# Side-chain swaps in a minibinder for a DUF3037 protein

The target is a DUF3037 domain-containing protein from Weeksellaceae.

Target sequence: MSDNHLYEYAILRIVPKVEREEFVNVGVIVFCKKADFLEVRIQLNRDRINAFSHELDLDEVEKNLEAIRKVGHGECKESAIAQMEKPERFRWLTAVRSSSLQTSRPHVGLTKDLAQQLIELEKEYLS

Starting binder: NEYLKRMMRLVLRDLERMLDVVYDEAQEAIENSGDVDLSEFTKIYNYLVDAAEKEIEKLEKLMKQ

In silico complex, binder last:
């Protein structure tokens, strides 16, 4: 009956060097409670990051981002967060903050195709 | 048709503003405590999103008439 999915999304971003007040988008999270949909996409573009003055260990950043992706998909037995239901996982992921890794606040939208919308968000924010 | 589409955009804008308030409260709680159970905030988020979904469904039904 309803053709539209009401979804939320947030952008994952890293901070190359705190005192410069810059960030680079490195992922997108899409959540739709009613459709039981929670997806995390990561894209770490090393050339783009290396164009900034930064103090990041990019191998460690990549490992941390992969851990976040696994937690979002519920693929981490060691994580209490990964064992939660998807709404709680999304809220914990969008509450994560550190000196080098942040998320945007959640935003809302409508789409007729969640998987296609994820692709469009990747193109808009990560390319 | 354009009127109903505008109303749907207003529902989304209002929802996002309400979610921003809950988000700010949750972040403040994290900063003040450090050991925050986000489950109560999640219930509030779910309530607001569910209410907005119902409004969107009503508007969609009117658009199909």
């Amino acid at each position: 009956m309803s053709d539209n999915h009401l979804y939320e999304y947030a952008i994952l971003r890293i901070v190359p060097k705190v005192e410069r007040e810059e960030f680079v988008n490195v992922g997108v999270i899409v959540f739709c409670k009613k459709a039981d949909f929670l997806e995390v996409r990561i894209q770490l573009n090393r050339d783009r990051i290396n164009a900034f003055s930064h103090e990041l260990d990019l191998d460690e950043v990549e490992k941390n981002l992969e851990a976040i992706r696994k937690v979002g998909h519920g693929e981490c037995k060691e994580s209490a967060i990964a064992q939660m239901e998807k709404p709680e996982r999304f809220r914990w992921l969008t509450a994560v903050r550190s000196s080098s890794l942040q998320t945007s606040r959640p935003h809302v939208g409508l789409t007729k195709d969640l998987a296609q919308q994820l692709i469009e968000l990747e193109k808009e924010y990560l390319s | 048709n354009e009127y109903l589409k505008r109303m749907m955009r207003l529902v989304l804008r209002d929802l996002e503003r309400m979610l921003d308030v809950v988000y700010d409260e949750a972040q403040e709680a994290i900063e003040n405590s450090g050991d925050v159970d986000l489950s109560e905030f999640t219930k509030i988020y779910n309530y607001l999103v569910d209410a907005a979904e119902k409004e969107i469904e009503k508007l969609e039904k009117l658009m199909k008439q």

All structures and binding outcomes here are computed predictions, with no measurements behind them.

## The start of helix 2

For binding to the target, is the binder's p.Leu38Phe variant an upgrade or a downgrade on the starting design?

A predicted upgrade. Binder Leu38 rests against target Trp92 alone, whereas phenylalanine also reaches target Glu88, Arg91 and Ala95. Binder Ser39 gains a backbone hydrogen bond to target Glu88 as well. The broad ring probably covers this helical patch more fully. This variant becomes the baseline, the best design so far, on which new swaps are made and judged.

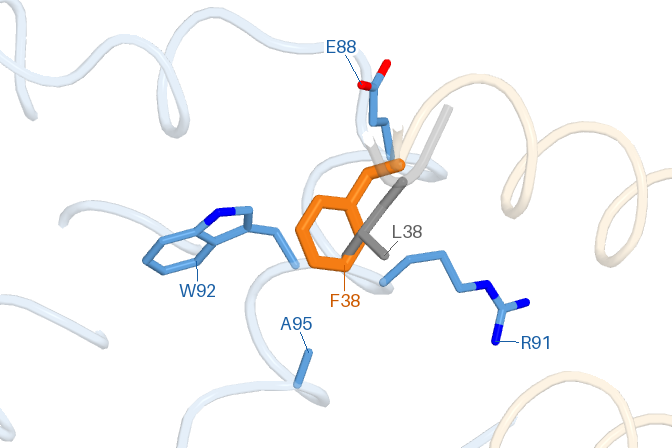
The p.Leu38Phe swap, with the old side chain gray, the new one orange, and target Glu88, Arg91, Trp92 and Ala95 blue. In every panel, a dashed line is a polar contact in that particular model; the discussion ignores those that don't recur across predictions.

## Polar and aromatic contacts along the helices

How should p.Glu16Asp with p.Glu57Arg affect complex formation?

It is predicted to be strongly disfavoured. On binder helix 1, Glu16 hydrogen-bonds to target His107 and the backbone of Val108; on helix 2, Glu57 pairs with target Lys34. The variant shifts position, pairing Asp16 with target Lys33 and Arg91, while Arg57 bonds to the target's Ala95 backbone near the like-charged Arg97. Binder Leu12 and Asp20 lose contacts too. The shorter acid, the charge reversal or both could be responsible.

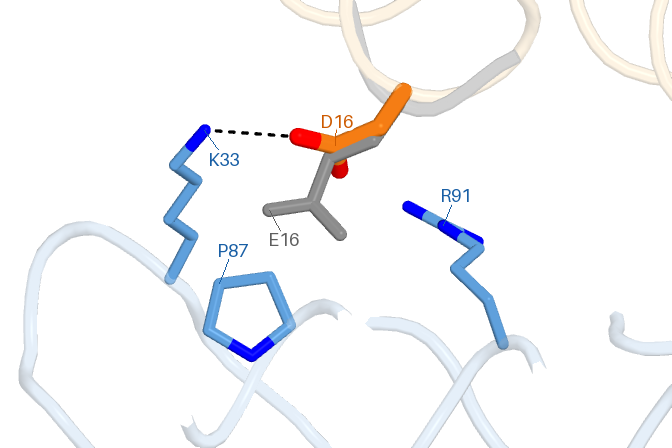
The p.Glu16Asp swap near target Lys33, Pro87 and Arg91, with the old binder laid onto the new pose.

What is the expected binding outcome of p.Glu60Gln?

Probably diminished binding. Near the end of helix 2, binder Glu60 hydrogen-bonds to target Ser2 and Asn4, but glutamine only grazes target Asp3 and Asn4. In this baseline, the neutral amide seems to hold the target's N-terminal loop less well than the carboxylate does.

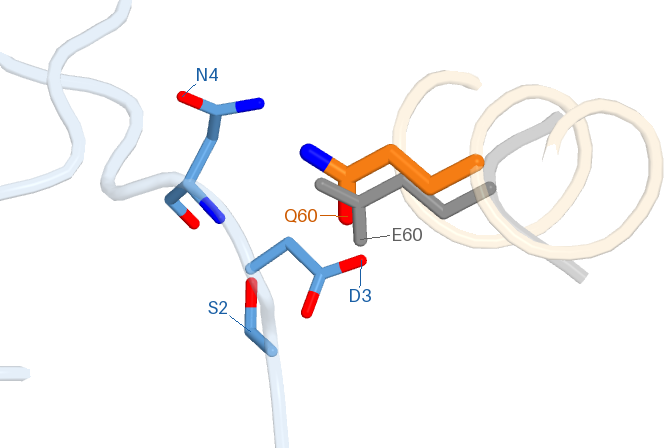
The p.Glu60Gln swap beside target Ser2, Asp3 and Asn4.

True or false: the p.Tyr45Phe variant is predicted to bind less tightly than the baseline?

True, and by a wide margin. Binder Tyr45, on helix 2, lies against target Arg91, and removing just its hydroxyl leaves the binder without a reliable placement. The hydroxyl may serve a polar role, but the packing contact alone does not explain so large a loss.

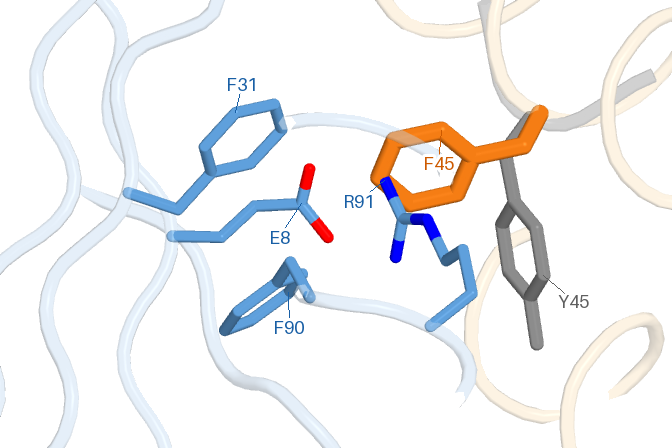
The p.Tyr45Phe swap, overlaid on the baseline pose, with target Glu8, Phe31, Phe90 and Arg91.

Is the interaction likely to be reinforced by p.Gln27Met, p.Tyr45Phe and p.Ala51Lys together?

No, it is likely to be severely undermined. In the baseline, binder Gln27 meets target Arg97, Tyr45 meets target Arg91, and Ala51 has no steady partner. The variant has no dependable pose. Losing the tyrosine hydroxyl does that by itself, so the other swaps cannot be judged.

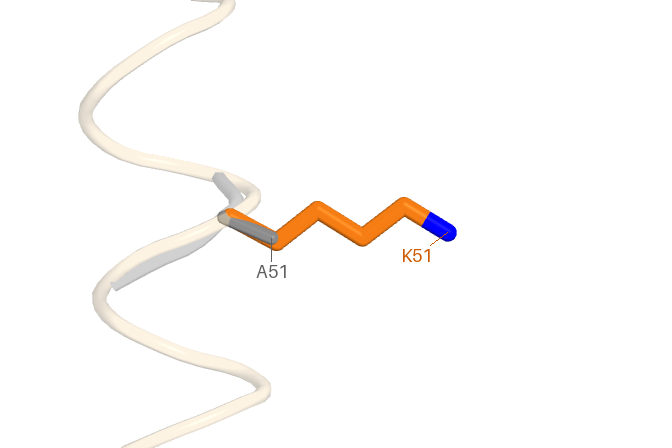
The p.Ala51Lys swap, overlaid on the baseline pose, with no target residue near enough to draw.

Is p.Glu53Asn an upgrade or a downgrade for binding?

A large predicted downgrade. Binder Glu53, midway along helix 2, lies against target Leu6 and Lys34; with asparagine, the binding arrangement becomes uncertain. Glutamate plausibly offers both the length to reach the leucine and a charge that suits the lysine.

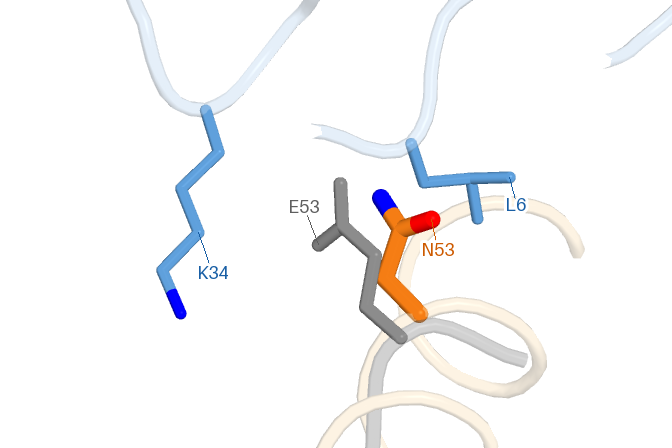
The p.Glu53Asn swap, overlaid on the baseline pose, with target Leu6 and Lys34.

What should p.Gln27Met with p.Tyr45Phe do to complex formation?

It is predicted to be strongly disfavoured. The original residues touch target Arg97 and Arg91 respectively, but their replacements cannot be placed with confidence. Methionine evidently does not make up for the missing hydroxyl.

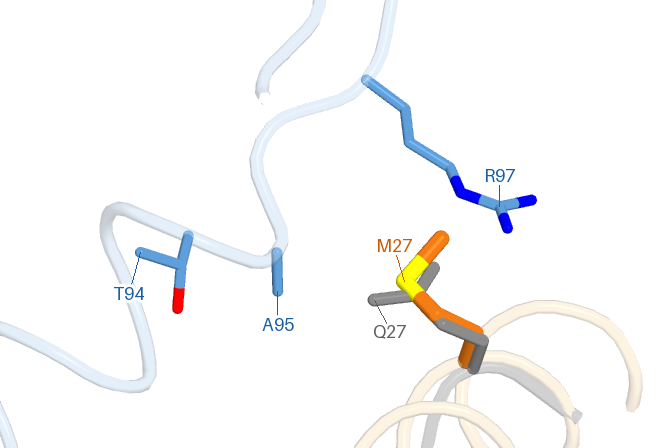
The p.Gln27Met swap, overlaid on the baseline pose, with target Thr94, Ala95 and Arg97.

## Helix 2 opposite target Lys33 and Lys34

What binding outcome is expected from p.Tyr45Phe with p.Asn46Asp?

Probably greatly diminished binding. Binder Tyr45 and Asn46 sit against target Arg91 and Lys33 respectively. An aspartate could in principle attract that lysine, but no trustworthy pose emerges, just as with p.Tyr45Phe alone.

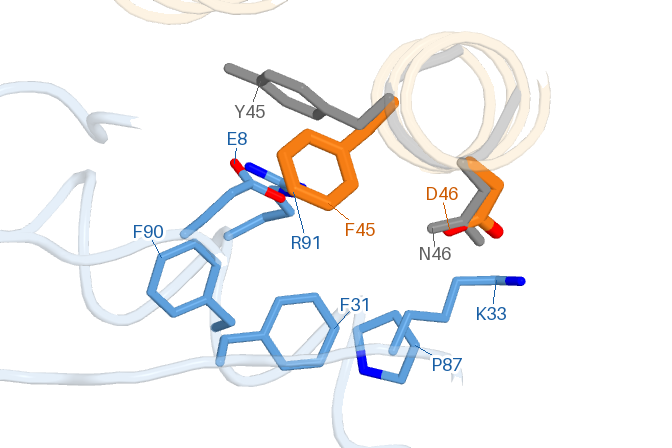
The p.Asn46Asp and p.Tyr45Phe swaps, overlaid on the baseline pose, near target Glu8, Lys33 and Arg91.

True or false: p.Asn46Asp with p.Val49Ile is predicted to loosen binding?

False; predicted binding is tighter. Binder Asp46 keeps the contact with target Lys33 and adds a salt bridge. Binder Val49 only skims target Leu6, Glu8 and Arg91, whereas the larger isoleucine settles against Glu8. Binder Ile56 also gains contact with target Leu6. Charge pairing and fuller packing may both help, though neither swap is tested alone. Both join the baseline.

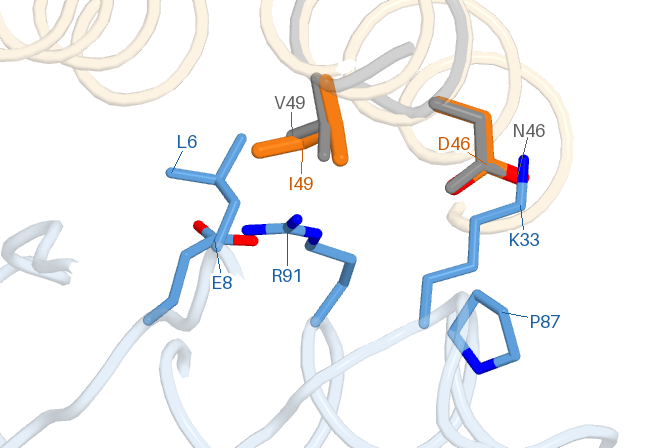
The p.Val49Ile and p.Asn46Asp swaps with target Leu6, Glu8, Lys33, Pro87 and Arg91.

Is p.Glu57Gly likely to reinforce the interaction?

No, it likely undermines it. In this baseline, binder Glu57 only brushes target Met1 and Lys34. Glycine makes no steady contact, and binder Glu16 loses its packing against target Val108. Since so little direct contact is at stake at position 57, the cost may come from glycine's tendency to destabilize helices.

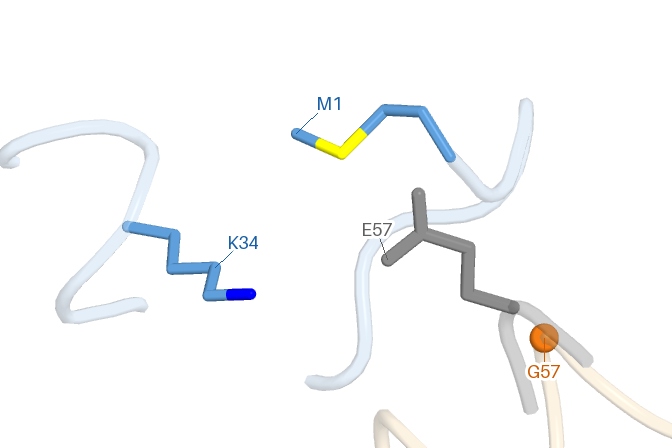
The p.Glu57Gly swap beside target Met1 and Lys34.

## The target's strands and neighbouring loops

Is the combination of p.Glu16Ala, p.Tyr45Trp and p.Lys64Leu an upgrade or a downgrade?

A large predicted downgrade, with no settled pose. Alanine cannot make binder Glu16's hydrogen bonds to target His107 and Val108, leucine cannot keep binder Lys64's salt bridge to target Asp3, and tryptophan enlarges the ring that meets target Arg91. Any of these could contribute.

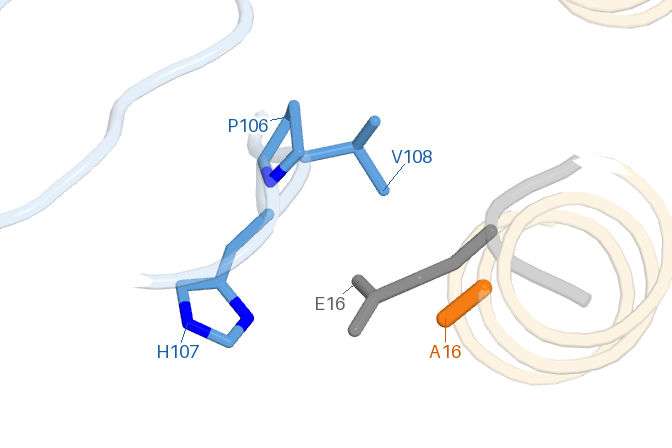
The p.Glu16Ala swap with target Pro106, His107 and Val108.

How should complex formation respond to p.Leu12Lys with p.Asp20Arg?

It is predicted to be strongly disfavoured. On helix 1, binder Leu12 covers target Val108, Gly109 and Leu110, and lysine loses the valine contact. Binder Asp20 forms a salt bridge with target Arg105, whereas arginine puts like charges together. Binder Glu16 also loses its bond to target His107. These costs apparently outweigh a new hydrogen bond from Arg20 to the target's Pro106 backbone and new packing of binder Tyr23 against target Thr94.

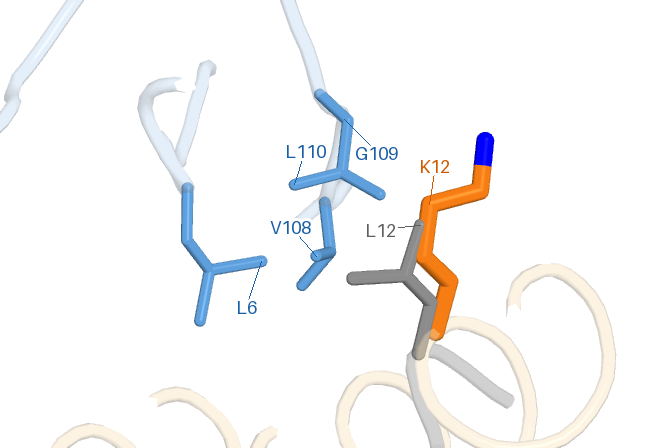
The p.Leu12Lys swap with target Leu6, Val108, Gly109 and Leu110.

What is the expected outcome of combining p.Tyr45Trp, p.Glu53Ile and p.Glu60Leu?

Probably much weaker binding, and the variant's placement is uncertain. Besides altering the ring against target Arg91, it removes the acid beside target Lys34 and the hydrogen bonds to target Ser2 and Asn4. Hydrophobic replacements may suit these polar partners poorly, but their separate effects are unknown.

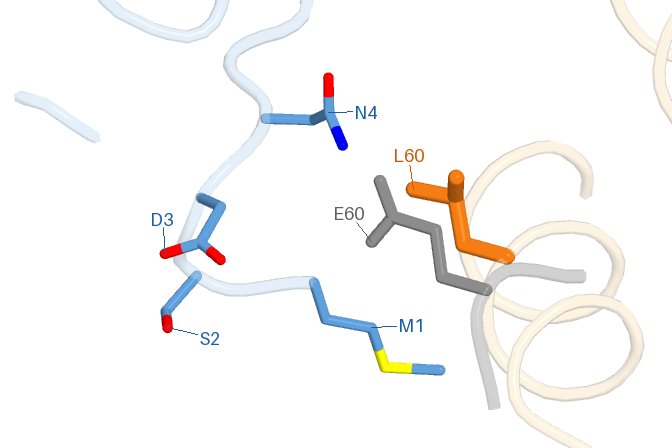
The p.Glu60Leu swap with target Met1, Ser2, Asp3 and Asn4.

True or false: a variant with p.Glu16Gln, p.Gln27Met and p.Glu60Gln is predicted to bind less tightly than the baseline?

False; it is predicted to bind more tightly. Binder Gln16 gives up the hydrogen bond to target His107 but bonds to the backbone of both Pro106 and Val108, as suits an amide that can donate and accept. Binder Met27 rests against target Ala95 and Arg97, which glutamine only grazes in the baseline. Binder Gln60 loses target Ser2 but lies against Asp3 and bonds to Asn4, including its backbone.

All three swaps enter the baseline, with none individually credited. Because p.Glu60Gln alone does harm in an earlier background, it may either fit better here or be carried by its companions.

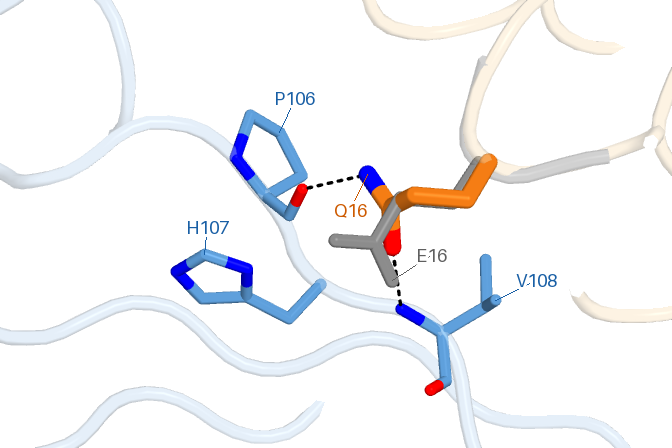
The p.Glu16Gln swap with target Pro106, His107 and Val108.

Are p.Ala26Leu, p.Tyr45Phe and p.Lys64Arg together likely to reinforce the interaction?

No, they likely undermine it severely. Binder Ala26 has no steady partner, Tyr45 meets target Arg91, and Lys64 pairs with target Asp3. The variant yields no reliable pose, for which p.Tyr45Phe is again a plausible cause.

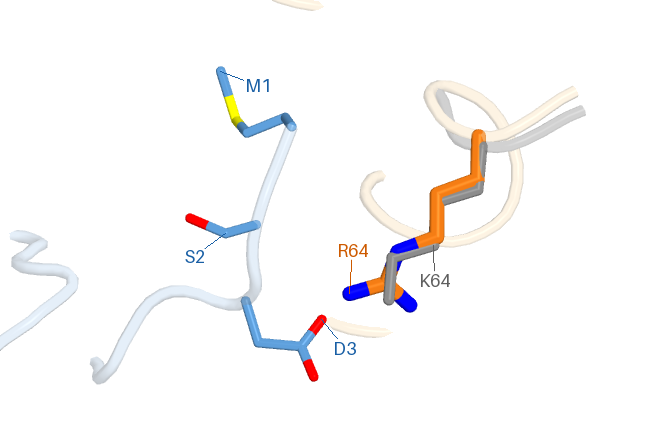
The p.Lys64Arg swap, overlaid on the baseline pose, with target Met1, Ser2 and Asp3.

Do p.Leu12Arg, p.Gln16Phe and p.Glu53Leu add up to an upgrade or a downgrade?

A large predicted downgrade. Arginine brings charge to binder Leu12's nonpolar site on target Val108 through Leu110. Phenylalanine cannot make Gln16's bonds to the target backbone, and leucine removes the acid near target Lys34. With no credible pose and no swap isolated, each remains a suspect.

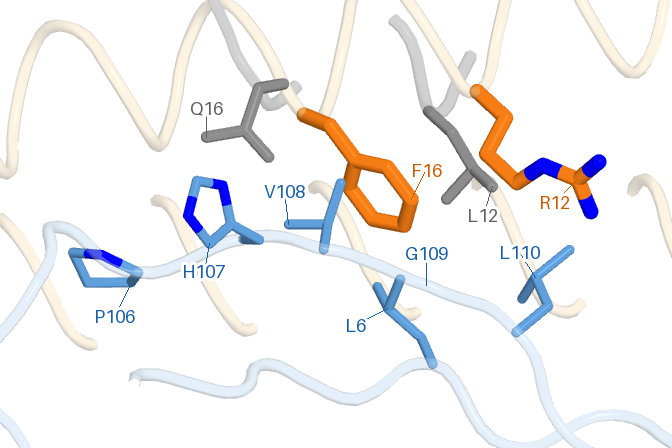
The p.Gln16Phe and p.Leu12Arg swaps, overlaid on the baseline pose, with target Leu6 and Pro106 through Leu110.

What effect should p.Tyr45Phe with p.Lys64Arg have on complex formation?

It is predicted to be strongly disfavoured. Arginine retains the positive charge that pairs with target Asp3, yet the binder finds no clear placement. This matches every other variant that replaces the tyrosine facing target Arg91, so it says little about position 64.

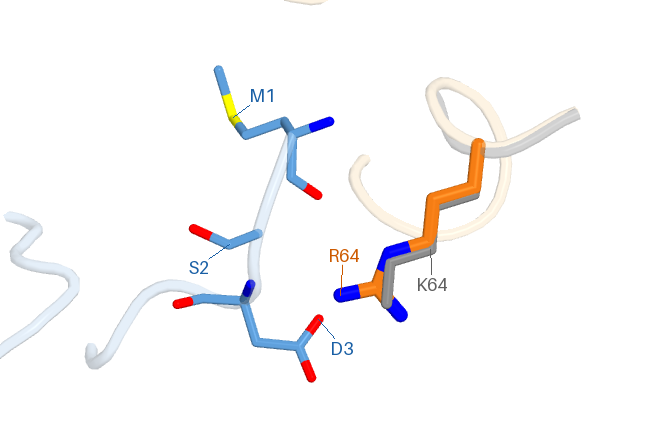
The p.Lys64Arg swap near target Met1, Ser2 and Asp3, with this variant laid onto the baseline pose.

What binding outcome is expected from p.Tyr23Asp with p.Ile49Asn?

Probably greatly diminished binding. On helix 1, binder Tyr23 lies against target Arg105 and Pro106 and hydrogen-bonds to target Arg97 and the Thr94 backbone. The short aspartate scarcely reaches Arg105 and Pro106. Binder Asn49 trades packing against target Leu6, Glu8 and Lys33 for a hydrogen bond to Glu8. Binder Met8 also loses target Leu110, and binder Glu53 and Ile56 lose target Leu6. Salt bridges gained with target Lys33 and Lys34 apparently cannot repay so much lost packing.

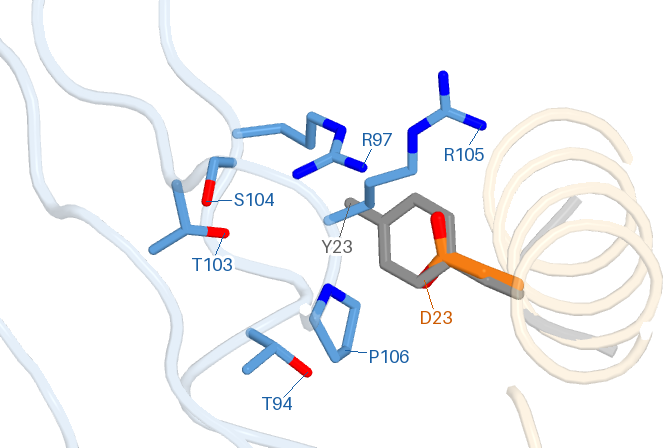
The p.Tyr23Asp swap with target Thr94, Arg97 and Thr103 through Pro106.

Is the interaction likely to be reinforced by p.Leu12Met, p.Ile30Leu and p.Ile49His?

No, it is likely to be severely undermined. Binder Met12 keeps leucine's contacts and adds target Leu6, while position 30 only skims target Ala95 either way. Binder His49 retains target Leu6 but loses Glu8 and Lys33, and binder Gln60 lets go of target Asn4. In return, binder Leu19 reaches target Glu8 and binder Asp46 forms a salt bridge with target Lys33. A poorly fitting histidine might disturb helix 2, but that swap is not isolated.

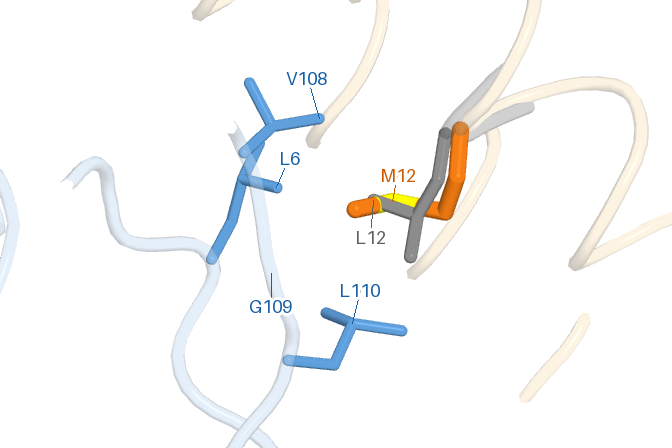
The p.Leu12Met swap with target Leu6, Val108, Gly109 and Leu110.

## The whole interface

The best design carries p.Glu16Gln, p.Gln27Met, p.Leu38Phe, p.Asn46Asp, p.Val49Ile and p.Glu60Gln. It is predicted to be far better than the starting binder, and its interface is modelled with confidence.

Final sequence: NEYLKRMMRLVLRDLQRMLDVVYDEAMEAIENSGDVDFSEFTKIYDYLIDAAEKEIEKLQKLMKQ

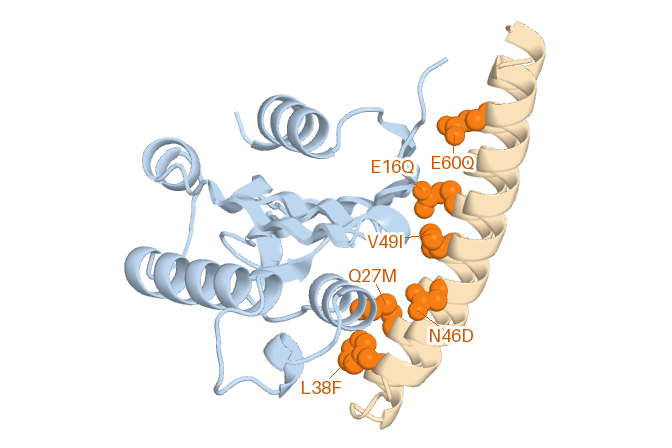
The final complex, with the target pale blue, the binder pale orange and the side chains that differ from the start as orange spheres.

The predictions favour three aromatic anchors on the binder: Phe38 on the helical patch around target Trp92, Tyr45 against target Arg91, and Tyr23 beside target Arg105 and Pro106. Single swaps support the first two. They also favour nonpolar cover for target Leu6, Val108 and Leu110, supplied by binder Met8, Leu12, Leu15, Ile49 and Ile56, while binder Met27 lies against target Ala95 and Arg97.

Around this packing, the favoured polar side chains have both reach and matching chemistry. Binder Gln16 bonds to the target backbone at Pro106 and Val108, and position 60 bonds to target Asn4, using glutamate or glutamine depending on the background. Binder acids at 20 and 24 face target Arg105, those at 46, 50 and 53 face target Lys33 and Lys34, and binder Lys64 pairs with target Asp3.

The predictions argue most directly against removing the binder's Tyr45 hydroxyl, shortening Glu53 to asparagine, or putting glycine at 57. With less certainty, because the swaps come in groups, they disfavour positive charge at 12 or 20, aspartate at 16 or 23, and polar replacements for Ile49.